Nanobody variants against an S4 domain protein

The surface covered by this nanobody was a patch of loops, flanked by helices and strands, on an RNA-binding S4 domain-containing protein from Alphaproteobacteria. It mixed positively charged arginines with nonpolar residues such as phenylalanine, leucine and proline. All structures and binding effects described here were computed, and none was measured.

Target sequence: MKAGQLRLDKWLWFARFARTRSLAARLVGDGHVRINGKRAEAPAKGVCVGDVVTVAAAHATMSVRILALGERRGPAPEARRLYADLSAPDAAGDSNPDASPDHSLESL

Starting nanobody: EVQLLESGGGEVQPGGSLRLSCAASGFTVSDSDMSWYRQAPGKQREWVSTIDIGGNIHYAESVKGRFTISRDNAKNTLYLQMSSLRAEDTAVYYCAKEKDYLGIVIGPGNYYWGQGTLVTVKP

Backbone model:
Amino acid sequence: MKAGQLRLDKWLWFARFARTRSLAARLVGDGHVRINGKRAEAPAKGVCVGDVVTVAAAHATMSVRILALGERRGPAPEARRLYADLSAPDAAGDSNPDASPDHSLESL
Amino acid sequence: EVQLLESGGGEVQPGGSLRLSCAASGFTVSDSDMSWYRQAPGKQREWVSTIDIGGNIHYAESVKGRFTISRDNAKNTLYLQMSSLRAEDTAVYYCAKEKDYLGIVIGPGNYYWGQGTLVTVKP
């Protein structure tokens, strides 16, 4: 793997798009993730800073630009620094108090 | 339904200690990333501490060494042990559960919240 890259599944897990790394890999392998508009089918696909990642689950979609690859799966504030949310307004800190509905993905 | 009920807040002198509790229902605390946040009057809600599903623990720098997060799986309860309390620790403290469905999370910071418990450190 080239310097300046990280596995897509590991990055999704660091960024807290999946609770476990194996679920992140399944999300990719099932065709729910795009890199720069192209479907990623391999969980090990490398991502770089500046890549646009789209996560499209059954009932929710989020697009982000990678700002950092990260070194670990840290708490939510650390994870939010790994990307810019392209789907939301500029107020990155507004998501704390009841910002999202209860409804989320029911299956992969 | 997910419910979070904080308790244990109160008034304390500087240097004192309190233990906050968050009784959870509708899910198992050990199966979720659990956090404490706080909001001082007139300020944004700020992150305090997280315990991950794997038991990994993180603290904000402002509380590291003074606060201890833990959970009791038999009581389905999250705790925050606070010691060496300071005036700047005065805030409403919130228990937070990361929203997910079947382990898939859409963006960090998306939480179920409790109602909060007030901690006042008298000057």

Residues are numbered sequentially along each chain, without an antibody numbering scheme. In the starting model, binder D33, D52 and E98 formed salt bridges with target R16, and D33 also paired with target R73. Target R19 was held by a salt bridge from binder D100, contact with binder I53, and hydrogen bonds from the backbones of binder D31 and G103. The binder's CDR3 supplied nonpolar contacts through I104, V105, I106 and P108, while its framework W47 rested on target P75 and P77. This design was the first baseline, the running best on which each new design was built and against which it was judged. Mutations always refer to the binder.

D33F+I53L made a far poorer predicted binder. In CDR1, phenylalanine removed the charge that had paired with target R16 and R73, while in CDR2, leucine reshaped a side chain lying against target R19. The design could not be placed reliably on the target. The lost salt bridges are a plausible cause, although the mutations were not tested separately.

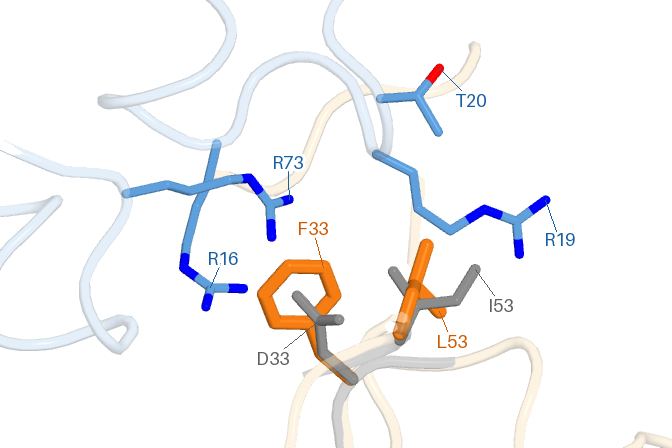
D33F+I53L laid onto the baseline's pose, with old side chains in gray, new ones in orange, and target R16, R19, T20 and R73 in blue. Each close-up shows one of several predicted models, with close polar atoms joined by dashes; the text counts only contacts that most of the models share.

D100E+G109L, both in CDR3, was predicted to impair binding. Binder D100 had formed a salt bridge with target R19, and G109 had only grazed target A76 and N96. No dependable pose emerged. Glutamate holds the same charge farther from the backbone, and leucine adds bulk where glycine had none, so either might have disturbed the fit.

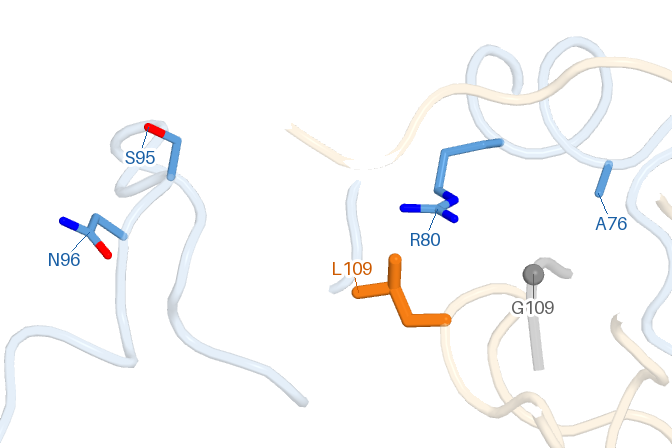
G109L with target A76, R80, S95 and N96.

G103F+I104L gave a poorer predicted binder. In the baseline's CDR3, G103 had made a backbone-to-backbone hydrogen bond with target R19, and I104 had leaned on L27 in a target helix. Both replacements were hydrophobic, but the modelled complex was too uncertain to show what either touched.

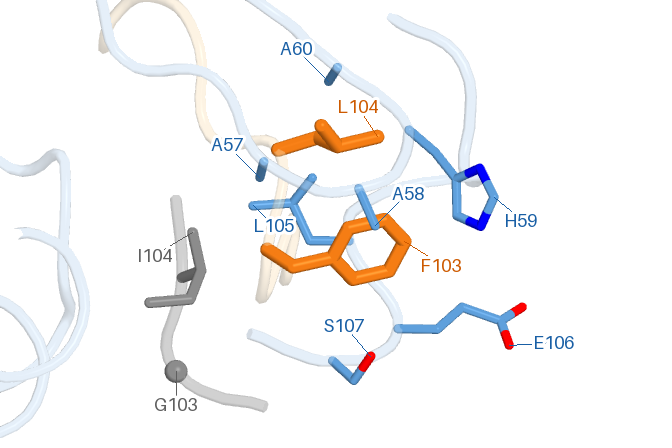
G103F+I104L laid onto the baseline's pose, near target A57, A58, H59 and A60.

G103Q alone was predicted to impair binding severely, and it left no trustworthy pose. The original bond to target R19 used the backbone, which glutamine also has. This suggests that glycine contributed something further, such as a close approach or a backbone bend that other residues adopt less easily.

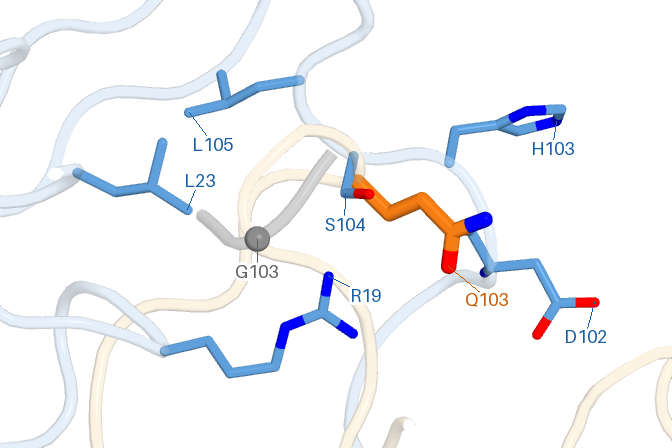
G103Q laid onto the baseline's pose, with target residues including R19 and L23.

With G103Y, the nanobody was a poorer predicted binder than the baseline. Tyrosine offered a ring and a hydroxyl where glycine had bonded to target R19, but no reliable arrangement showed them being used. The penalty was smaller than for glutamine, so it did not simply grow with side-chain size.

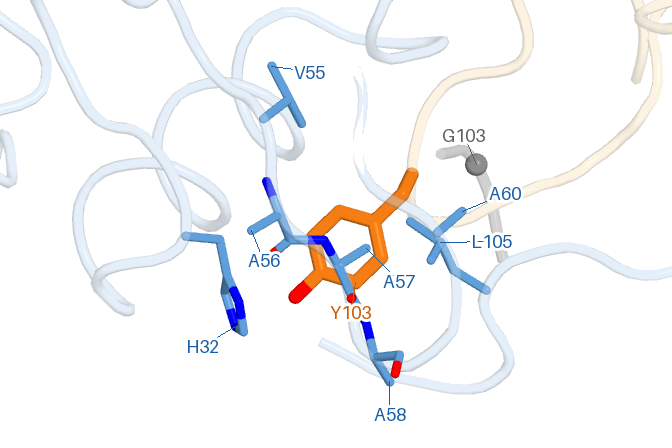
G103Y laid onto the baseline's pose, near target V55, A56, A57, A58 and A60.

G103A produced a far poorer predicted binder. One added methyl group at the position bonded to target R19 was enough to leave the pose unresolved. Together with the other substitutions here, this suggests that the loop relied on glycine's backbone freedom. The baseline kept G103.

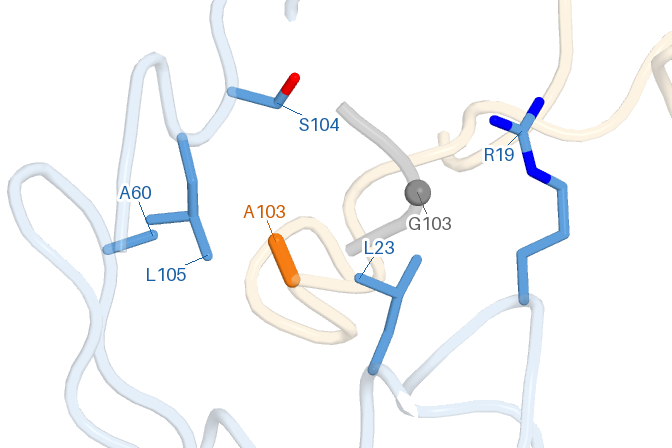
G103A laid onto the baseline's pose, near target R19, L23 and A60.

V105L left predicted binding about unchanged. Like valine, leucine at this CDR3 position lay against target R16 and F17 and kept the backbone hydrogen bond with F17. It also reached target A18 and R19. Elsewhere, the backbone of binder P108 gained a hydrogen bond to target R80, while binder H58 lost its bond to target R72. The gains and the loss may have cancelled, and the mutation was not carried forward.

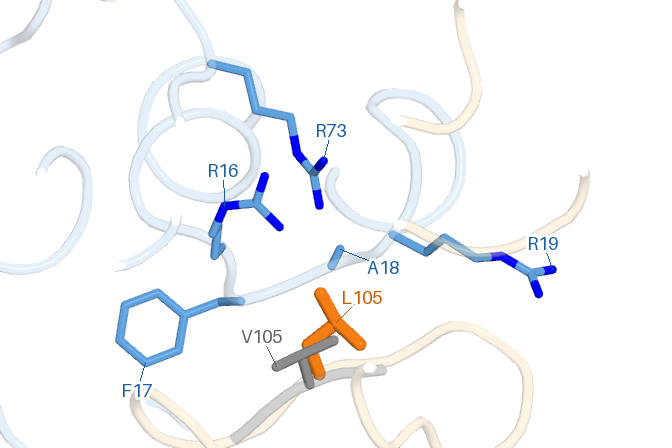
V105L with target R16, F17, A18, R19 and R73.

Y101R+V105E was predicted to impair binding greatly. Binder Y101 had made no steady target contact, whereas V105 had sat against target R16 and F17. The new contacts could not be determined. A carboxylate may have been costly beside the phenylalanine ring, or the added arginine may have been repelled by this arginine-rich surface.

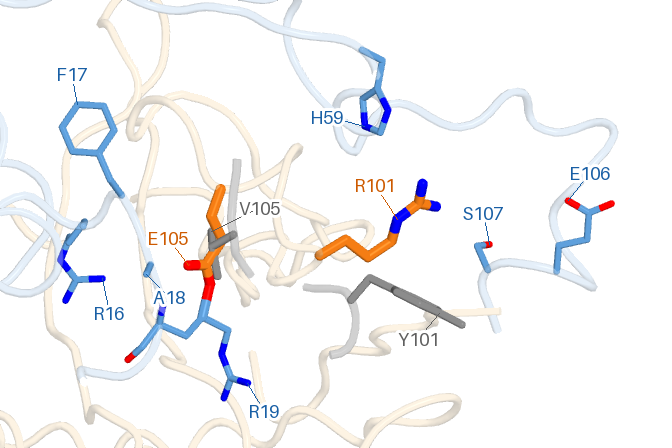
Y101R+V105E with target R16, F17, A18, R19 and H59.

The design carrying I53A+Y111D was a far poorer predicted binder. Alanine cut back the CDR2 side chain that had touched target R19, and aspartate replaced a CDR3 ring that had only brushed target A76 and N96. Both changes removed nonpolar surface, but with no credible pose and neither tested alone, the blame could not be assigned.

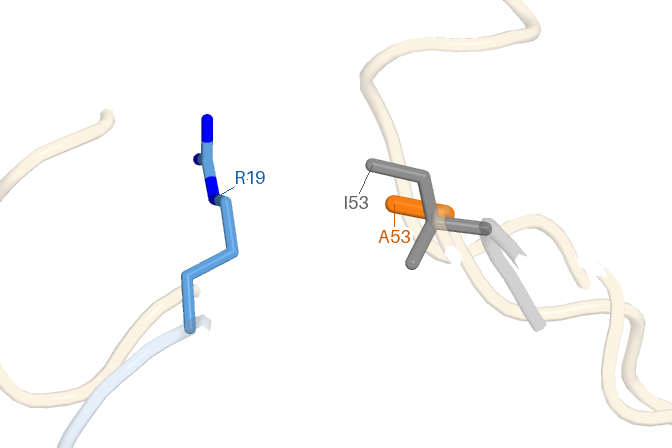
I53A beside target R19.

For G103Y+Y111K, the prediction was a large impairment of binding, with no settled pose. G103Y alone, at the position bonded to target R19, had done less harm, which points to an added cost from Y111K. Since binder Y111 had scarcely met the target, its ring may have helped to support CDR3.

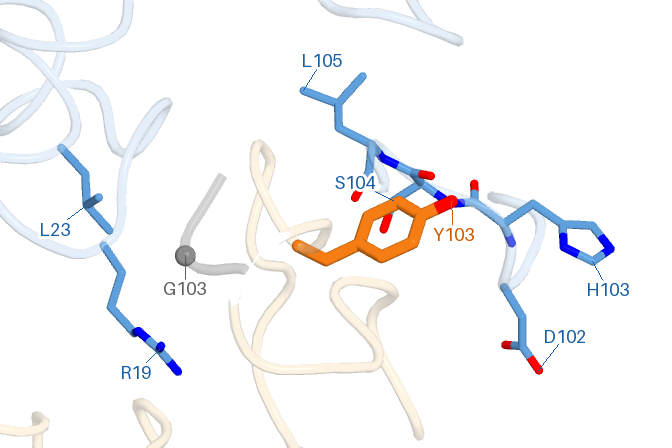
G103Y laid onto the baseline's pose, with target residues including R19 and L23.

Y112A yielded a much poorer predicted binder. This tyrosine at the end of CDR3 had no persistent target contact, yet the alanine variant could not be positioned with confidence. Interface contacts did not explain the result, though a role in holding the loop's shape is possible. The starting design remained the baseline.

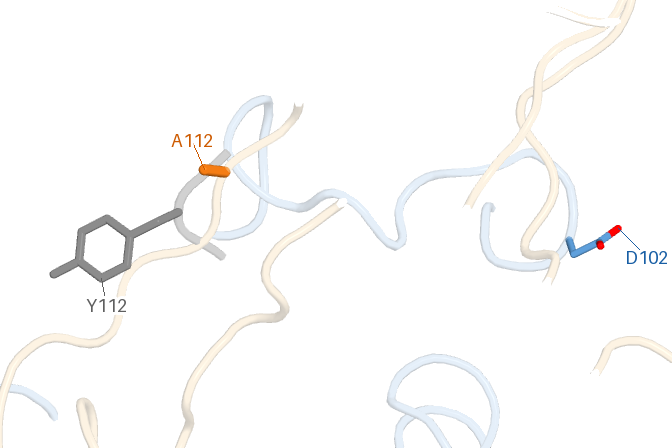
Y112A with target D102.

H58F+V105I was predicted to improve binding. In CDR2, phenylalanine gave up histidine's hydrogen bond to target R72 but still lay against R72 and P75, and it also met target G74. In CDR3, isoleucine kept valine's contacts with target R16 and F17, including the backbone bond, and extended to target R19.

The pose shifted, bringing binder I104 against target H59 and binder I106 against target V55. Binder D52 lost its salt bridge with target R16, and binder P108 left target A76 and A79. A closer nonpolar fit may have outweighed these losses, but neither mutation could be credited alone. Both entered the new baseline.

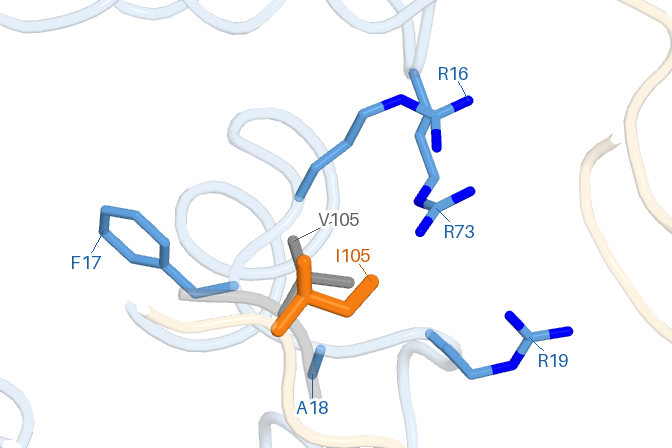
V105I with target R16, F17, A18, R19 and R73.

V29F made a far better predicted binder than that baseline. Neither valine nor phenylalanine at this CDR1 position touched the target steadily, so direct contacts did not account for the gain. The pose shifted, and one possibility is that the larger ring filled space within the nanobody and settled CDR1, the loop carrying D31 and D33. V29F was carried forward.

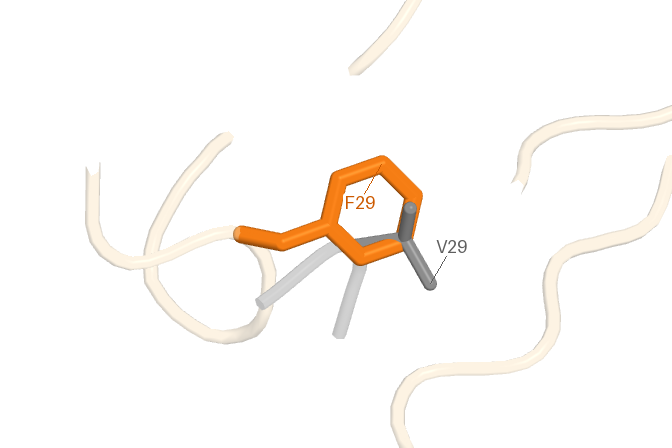
V29F, with no target residue close enough to be drawn.

D100A was predicted to impair binding sharply. Aspartate had formed a salt bridge with target R19, whereas alanine hardly reached that residue, and the pose moved. Because this mutation came alone, it gave good reason to infer that the charge pair mattered. The baseline kept D100.

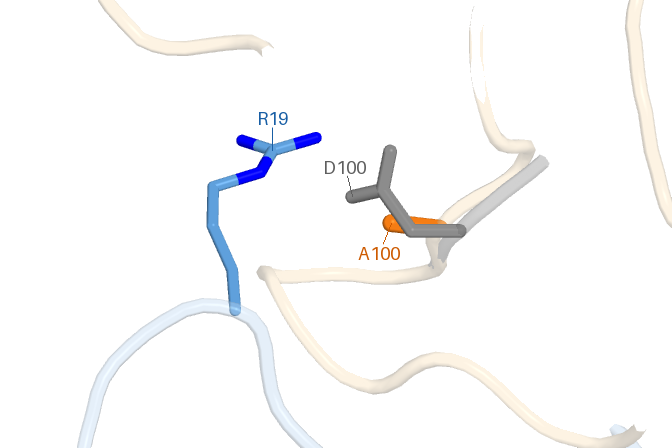
D100A beside target R19.

Y101E+G103W resulted in a far poorer predicted binder. Binder Y101 had by now come to rest on target H59, and glutamate kept that contact and added a hydrogen bond. Tryptophan spread over target L23, R26 and L27, but glycine's backbone bond with target R19 was gone. The pose shifted, and binder I106 lost touch with target A60. The result fitted the apparent need for glycine at 103 despite the new contacts, although Y101E may have contributed.

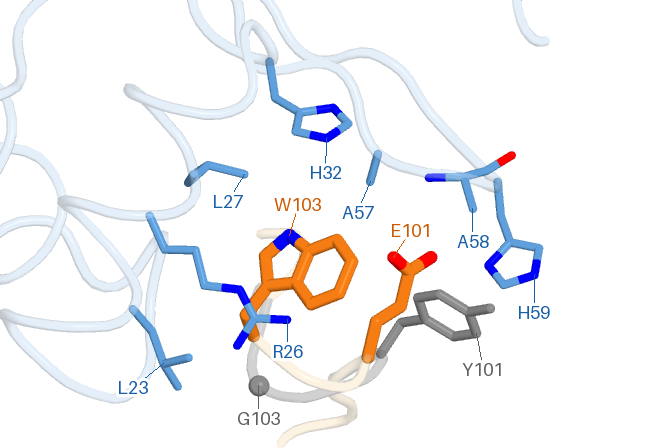
Y101E+G103W with target L23, R26, L27 and H59.

Binding was predicted to be impaired by Y101M+I105Q. Methionine only skimmed target A58 and H59, where tyrosine had lain against H59. Glutamine retained the contacts with target R16 and F17 but exchanged isoleucine's packing against target R19 for a hydrogen bond to its backbone. That bond may not have repaid the nonpolar contact lost at either position, and the baseline stood.

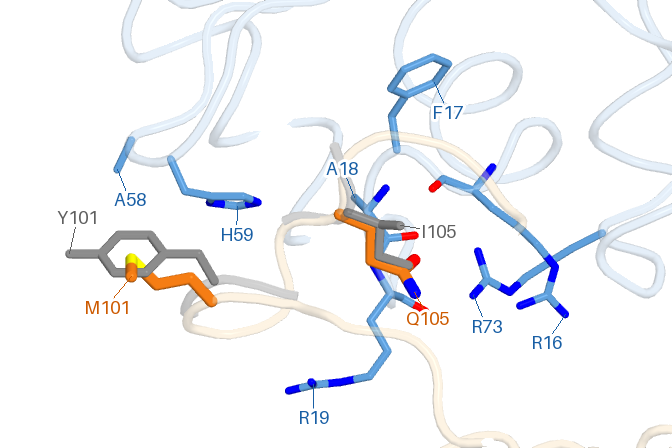
Y101M+I105Q with target R16, F17, R19, A58 and H59.

S32H gave a better predicted binder. Serine at this CDR1 position had made no lasting target contact, while histidine reached target R19, and binder I105 gained contact with target A18. A flat ring can lie along an arginine side chain, which probably helped to enclose R19. S32H joined the baseline.

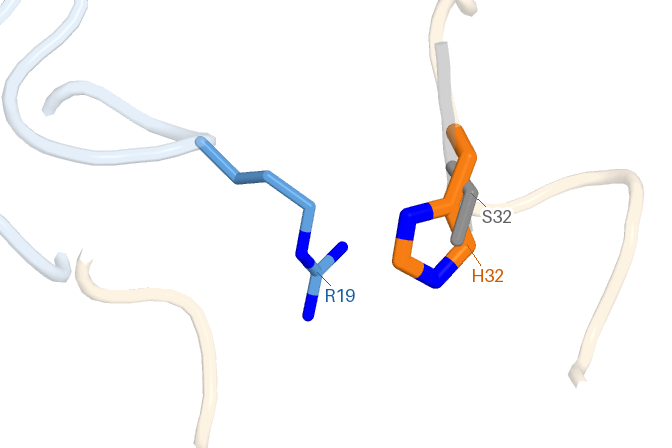
S32H beside target R19.

K99E+P108N was predicted to impair binding heavily. Binder position 99 had no steady target contact before or after its charge was reversed. Binder P108 had nestled against target F17, M62 and Y83, but asparagine held no such contacts, and the nanobody took a different pose. Losing proline's rigid, nonpolar ring is a likely cause, though an effect of K99E on CDR3 could not be excluded. Neither mutation was kept.

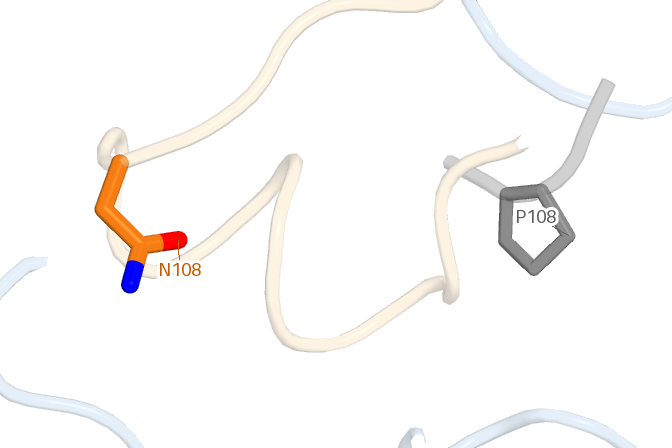
P108N with the old binder laid onto the new pose and no target residue close enough to be drawn.

The best design overall carried V29F+S32H+H58F+V105I and was a far better predicted binder than the start, with a confidently modelled interface.

Its sequence: EVQLLESGGGEVQPGGSLRLSCAASGFTFSDHDMSWYRQAPGKQREWVSTIDIGGNIFYAESVKGRFTISRDNAKNTLYLQMSSLRAEDTAVYYCAKEKDYLGIIIGPGNYYWGQGTLVTVKP

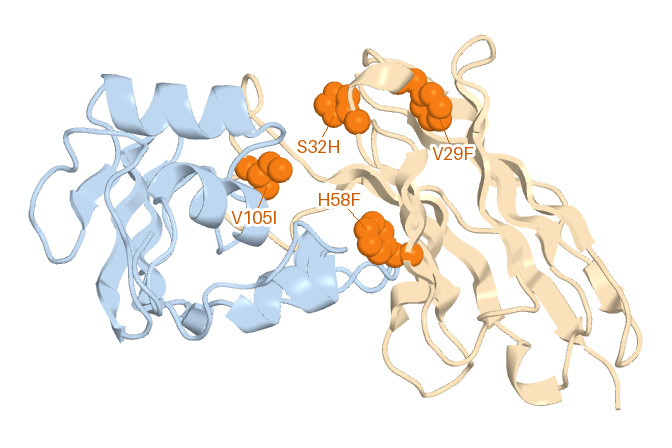
The whole final complex, with the target in pale blue, the binder in pale orange and side chains that differ from the start as orange spheres.

Against this target, the predictions favored acidic side chains facing the loop arginines: binder D33 for target R16 and R73, E98 for target R16, and D100 for target R19, with the ring of binder H32 alongside. They also favored a CDR3 that bonded backbone to backbone with target R19 and F17, through glycine at 103 and an aliphatic residue at 105. Nonpolar contacts surrounded this core. Binder W47 and F58 covered the target's stretch from R72 to P77, binder Y101 met target H59, binder I104 and I106 covered target L27, V55 and A60, and binder P108 fitted against target F17, M62 and Y83.

Aromatic residues were favored at binder positions 29 and 112, and probably 111, despite little or no target contact. The predictions argued against any tested replacement of binder G103 and against removing the charge of D100. Less certainly, since the evidence came from paired mutations, they also disfavored losing the acid at binder position 33 or placing polar side chains at 105 or 108.